# Designing a minibinder against a YD repeat-containing protein

The target is a YD repeat-containing protein.

Target sequence: MTTEPFEPGTLLYDPATQRVGEYQDTLGRHAMLRPVGGGVEWEADPATLRPPTLDERLRSGVKAANARTGRQV

Starting binder: QNSKERDERRARNAKEYFQNNPDILSEMADKYLKKMSAEKALKKFAKVLETIDDATDSQKELLKQMFIEELKKKLQ

In silico complex, binder last:
Amino acid sequence: MTTEPFEPGTLLYDPATQRVGEYQDTLGRHAMLRPVGGGVEWEADPATLRPPTLDERLRSGVKAANARTGRQV
Amino acid sequence: QNSKERDERRARNAKEYFQNNPDILSEMADKYLKKMSAEKALKKFAKVLETIDDATDSQKELLKQMFIEELKKKLQ
Repeated sequence: MTTEPFEPGTLLYDPATQRVGEYQDTLGRHAMLRPVGGGVEWEADPATLRPPTLDERLRSGVKAANARTGRQV
Repeated sequence: QNSKERDERRARNAKEYFQNNPDILSEMADKYLKKMSAEKALKKFAKVLETIDDATDSQKELLKQMFIEELKKKLQ
């Protein structure tokens, strides 16, 4: 029986931080999410996570692009 | 002058992000075209962009152009 609430790589919306992330694994009672576009993982409550809407994915992509200090070519 | 350069860099960063994550615009285009014309799909997409406080005018224009390209691909 699986103990993982989601498949690795699943995009999820965390309402507590208003962020979209990729599910990595579960450490204890916390889901570990990786920011879209890369960066430091954060802990979330797996019971609050859900798939993001397309609007949320668009919005989070703009936020990720605006957070970059350099450019990627 | 410097703010213009910053806005242009932000538009390029957004272009790169959505080119590296092509499923977002592609899925939106698919979803909209199943229910409406391409003209209405672009208008709906533009309205969604207006809800994004973090988006600059340059980013909105760039994203509209990228969405138009997705619509064209799906109508071929």

All complexes here are computer models, so the structures and binding outcomes are predicted rather than measured.

## 1. F18M and D23L

Carrying F18M and D23L, the binder is predicted to bind less well than the starting design. The F18 ring in the binder's first helix covers target L58, G61 and V62, while methionine reaches only L58. In the second helix, leucine gives up D23's salt bridge to target R57. Either loss could matter, and both changes are dropped.

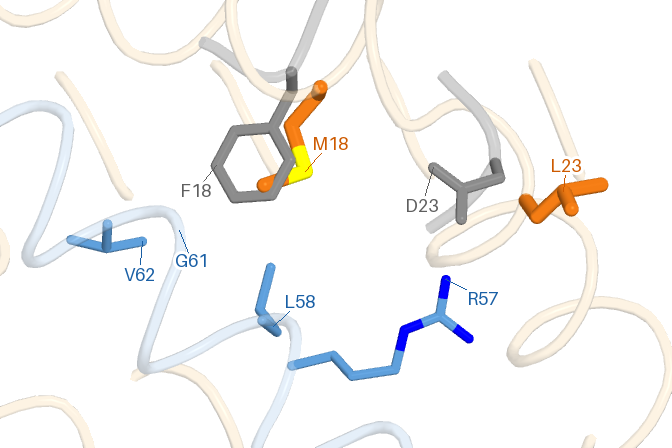
F18M and D23L beside target R57, L58, G61 and V62, with old side chains gray, new ones orange and target residues blue. Here and below, any dashes link polar atoms that lie close in one sampled model; the discussion ignores those that don't recur across predictions.

## 2. M28W, I52Y and Q59N

The expected effect of M28W, I52Y and Q59N on affinity is detrimental. Originally, binder M28 lies against target L54 and L58, loop residue I52 meets target L58, R59 and V62, and binder Q59 hydrogen-bonds to target N66. The variant cannot be placed reliably, so no individual change can be blamed. The starting design stays.

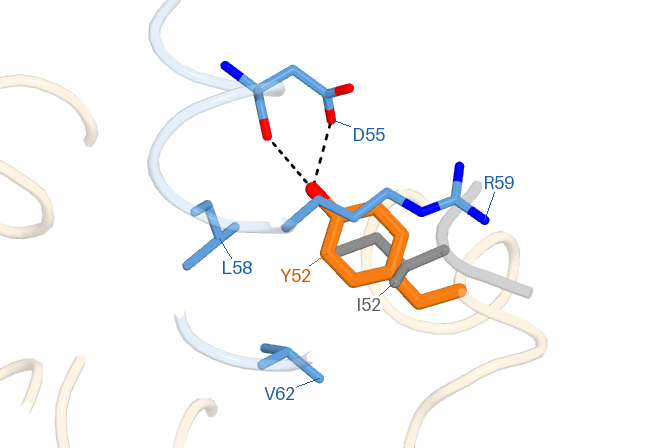
I52Y with target D55, L58, R59 and V62.

## 3. V48K and A55I

Following V48K and A55I, predicted binding is enhanced. In the binder's third helix, lysine keeps valine's contact with target D55 and adds a salt bridge. In the following loop, isoleucine rests against target V62, which alanine only grazes. Either could outweigh the loss of binder E27's salt bridge to target R57. Both carry forward into the best design so far.

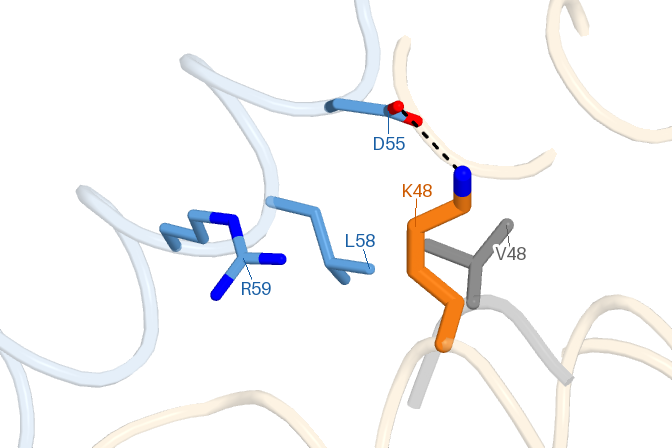
V48K with target D55, L58 and R59.

## 4. L49F and D54H

The L49F and D54H form is modelled to grip about as tightly as the best design so far. Phenylalanine loses L49's contact with target L58, and binder T51 loses a hydrogen bond to target R59, with little apparent cost. Binder position 54 bonds to target N66 through its backbone, which probably explains why histidine can stand in. Neither change is kept.

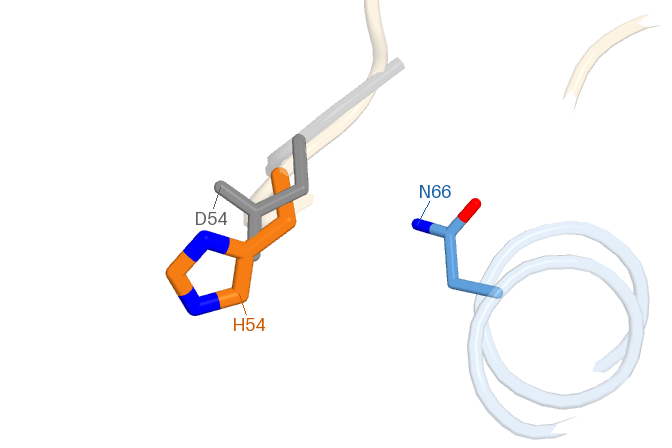
D54H with target N66.

## 5. E27Q and I55F

With E27Q and I55F, predicted binding is greatly impaired. Glutamine touches target L54 just as glutamate does, and phenylalanine reaches target L58 as well as V62. Although binder D54 gains contact with target K63, the first helix suffers: binder N13 loses its hold on target A65 and R68, and binder Y17 leaves target A64. The bulky ring may shift the binder, though it is not tested alone. Both changes are discarded.

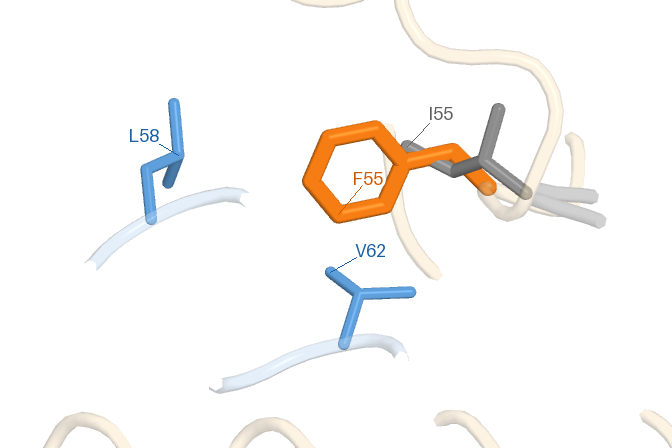
I55F with target L58 and V62.

## 6. K48V

Little effect on affinity is expected from K48V. Restoring valine removes the salt bridge and leaves only glancing contact with target D55 and L58. This variant is the starting design plus A55I, so isoleucine's hydrophobic contact probably supplies most of the gain in variant 3. The best design so far retains K48.

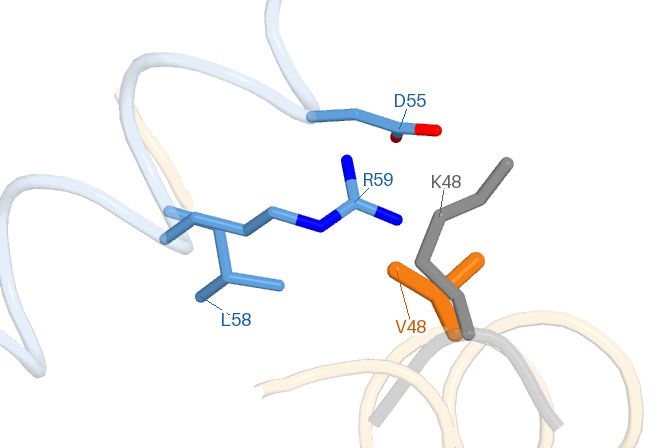
K48V with target D55, L58 and R59.

## 7. F18W

After F18W, computed binding is sharply reduced. Tryptophan still meets target L58 and G61 but misses V62, and binder N13 loses its hydrogen bond to the backbone of target A65. New contacts from binder K48 and L63 to target L58 do not compensate. Methionine also misses V62, suggesting that phenylalanine has the shape this patch needs. F18 stays.

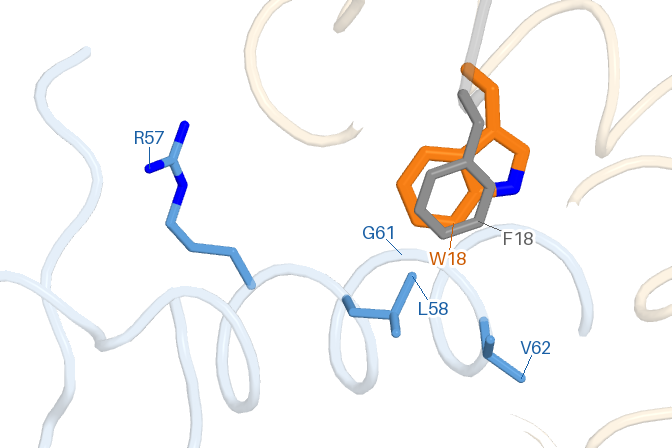
F18W with target R57, L58, G61 and V62.

## 8. L25Y and M28N

The L25Y and M28N form is predicted to grip far less tightly. In the binder's second helix, L25 skims target L58, while M28 covers target L54 and L58. The variant has no dependable modelled position. A short, polar asparagine may suit those leucines poorly, or tyrosine may crowd the binder's fold. Neither is adopted.

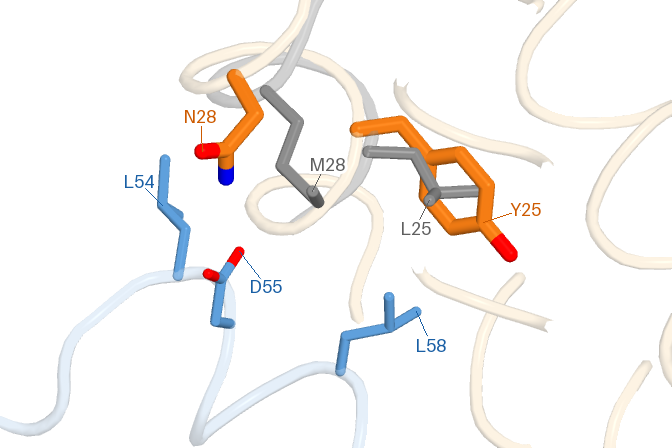
M28N and L25Y, overlaid on the earlier design's pose, with target L54, D55 and L58.

## 9. E16Y and Y17Q

Carrying E16Y and Y17Q, the binder has weaker predicted binding than the best design so far. Tyrosine trades E16's salt bridge with target R68 for a light brush against G37 and R68. The Y17 ring spans target V36, G61 and A64, whereas glutamine retains only G61. Elsewhere, binder I24 gains target L58, and binder E27 replaces D23 as the partner of target R57. The first helix's losses probably dominate, and both changes are dropped.

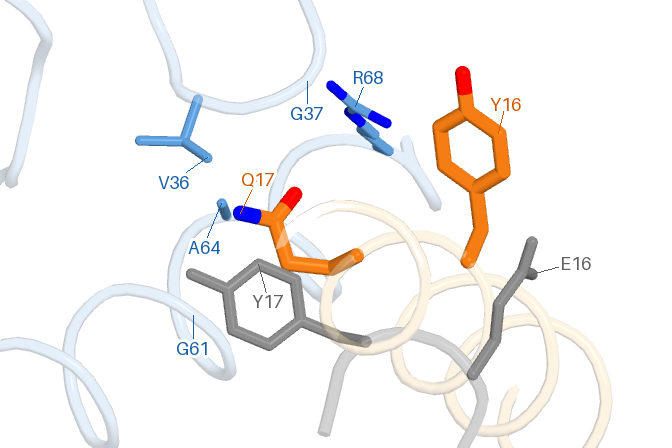
Y17Q and E16Y with target V36, G37, G61, A64 and R68.

## 10. R10H and E27F

For R10H with E27F, essentially no effect on affinity is expected. Histidine preserves R10's contact with target N66 and adds hydrogen bonding to it. Phenylalanine meets target L54 as glutamate does, and binder K48 gains target L58. The added contacts bring no clear benefit, so neither change carries forward.

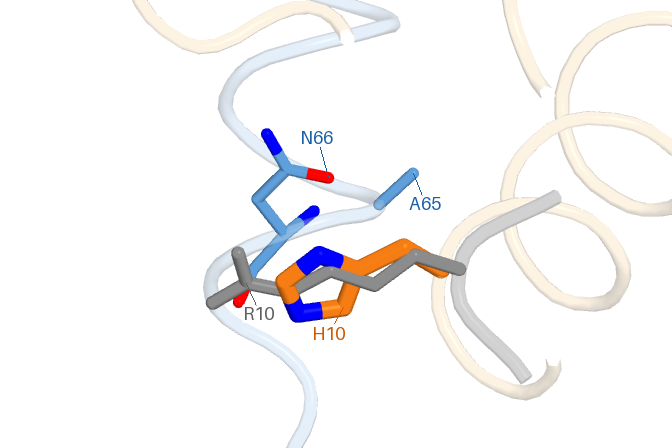
R10H with target A65 and N66.

## 11. E27G

Following E27G, modelled binding is enhanced. Glycine gives up most of the contact with target L54, but binder I24 now reaches target L58. Removing the side chain may let the second helix settle differently, although the contacts alone do not establish why it helps. This becomes the best design so far.

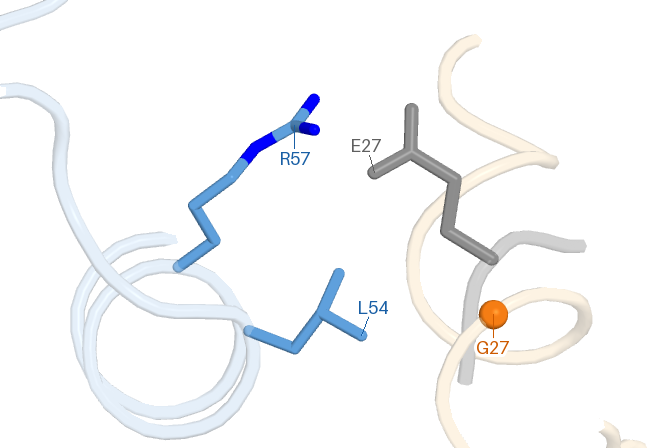
E27G with target L54 and R57.

## 12. R10L, G27I and T51W

The R10L, G27I and T51W form is expected to grip less tightly. Leucine keeps R10's contact with target N66. Isoleucine restores contact with target L54, while binder I24 loses target L58. At the end of the third helix, T51 hydrogen-bonds to target R59, but tryptophan makes no lasting contact. Either loss could contribute, and the changes are all dropped.

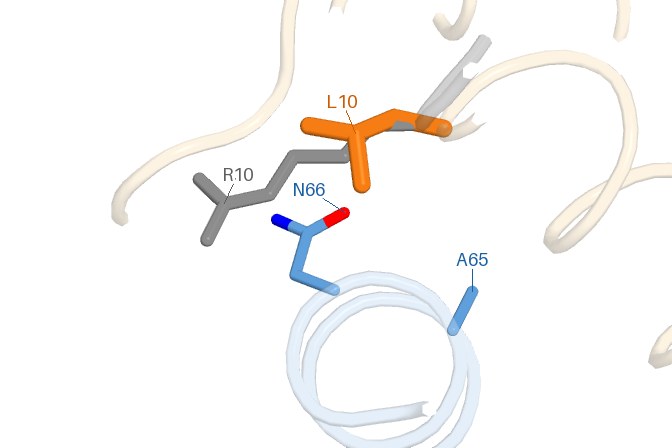
R10L with target A65 and N66.

## 13. N21Q

With N21Q, the binder improves in predicted binding. From the loop after the first helix, asparagine hardly reaches target R57. Glutamine, one carbon longer, hydrogen-bonds to it and also lies against target V36, so reach is the likely advantage. Binder K48 gains target L58, while binder R9 and I24 lose target T69 and L58, respectively. N21Q is kept.

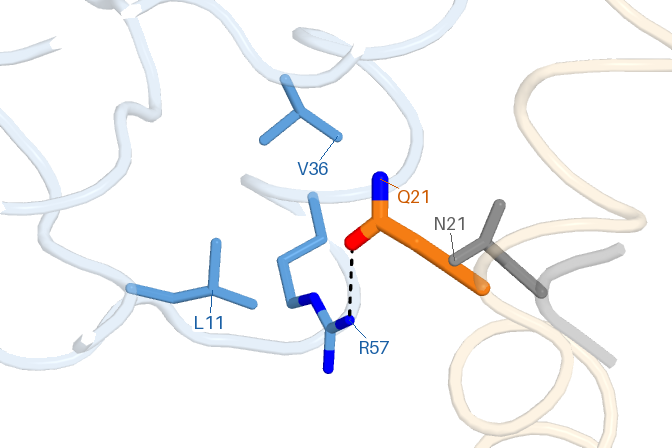
N21Q with target L11, V36 and R57.

## 14. I24Q

The computed effect of I24Q on affinity is strongly detrimental. Glutamine keeps isoleucine's contact with target R57 and adds hydrogen bonds to R57 and the L54 backbone, while binder R9 loses its bond to the backbone of target R68. The local contacts do not explain so large a drop, though shielding a polar amide from water may cost more than its bonds repay. I24 stays.

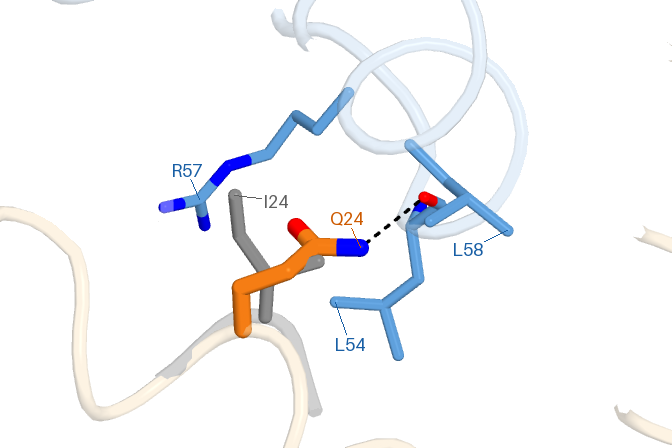
I24Q with target L54, R57 and L58.

## 15. M28W, T51S and L63M

After M28W, T51S and L63M, predicted binding is enhanced. Tryptophan gives up methionine's contact with target L58, but lies against L54 and D55 and hydrogen-bonds to the L54 backbone. Serine preserves threonine's hydrogen bonding to target R59. In the fourth helix, M63 settles against target L58 and V62, which leucine only skims. Binder R9 and I24 regain target T69 and L58, while K48 lies less snugly against target D55.

The changes carry forward together, with no way to divide the credit. M28W also appears in variant 2, so its companions or the surrounding sequence evidently matter.

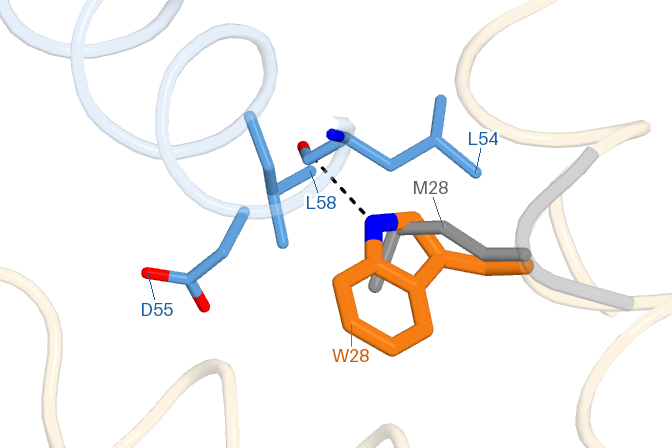
M28W with target L54, D55 and L58.

## 16. A14Y

The A14Y form is modelled to grip far less tightly. Alanine in the first helix just grazes target A65. Tyrosine reaches target G61, V62 and A65 and bonds to the L58 backbone, while binder Y17 gains a bond to the backbone of target R57. However, binder F18 loses target G61, and binder I24 and M63 lose target L58. The ring probably wedges into space its neighbors need, and A14 stays.

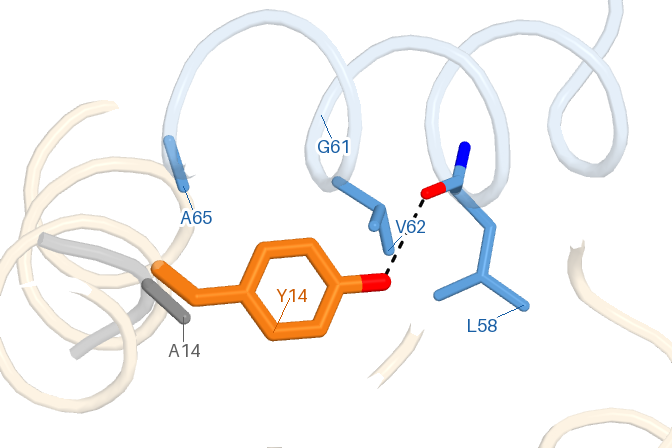
A14Y with target L58, G61, V62 and A65.

## What the predictions favor

Variant 15 is the best overall, with far better predicted binding than the start and a confidently modelled interface. It carries N21Q, E27G, M28W, V48K, T51S, A55I and L63M.

Final binder: QNSKERDERRARNAKEYFQNQPDILSGWADKYLKKMSAEKALKKFAKKLESIDDITDSQKELMKQMFIEELKKKLQ

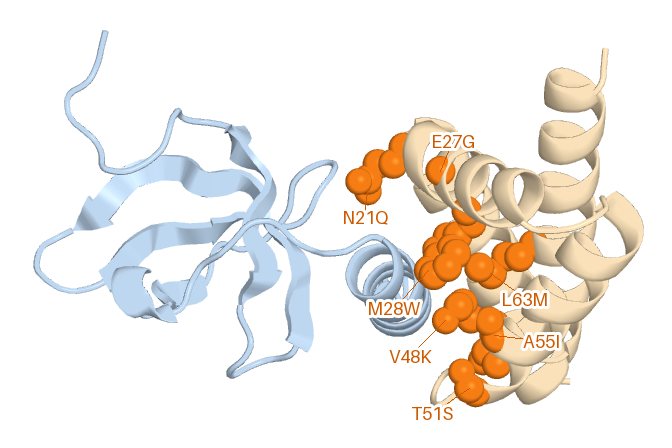
The final complex, with the target pale blue, the binder pale orange and side chains that differ from the start as orange spheres.

The predictions favor closely fitted hydrophobic coverage of the target helix around L58, G61 and V62. Binder F18, I24, F45, I52, I55 and M63 provide it, with Y17 extending toward target V36 and A64, and W28 covering target L54.

Polar partners line the edges: binder Q21 and D23 for target R57, a small hydroxyl at binder position 51 for target R59, binder Q59 and the D54 backbone for target N66, and binder N13 and E16 for target R68. Binder K48's salt bridge to target D55 appears optional.

On the binder, the models favor glycine at 27, glutamine's reach at 21 and a small residue at 14. They argue against tyrosine at 14, tryptophan at 18, glutamine at 24 and, less certainly, rings at 51, 52 or 55. Added bulk or hydrogen bonding seems worthwhile only when the central hydrophobic fit survives.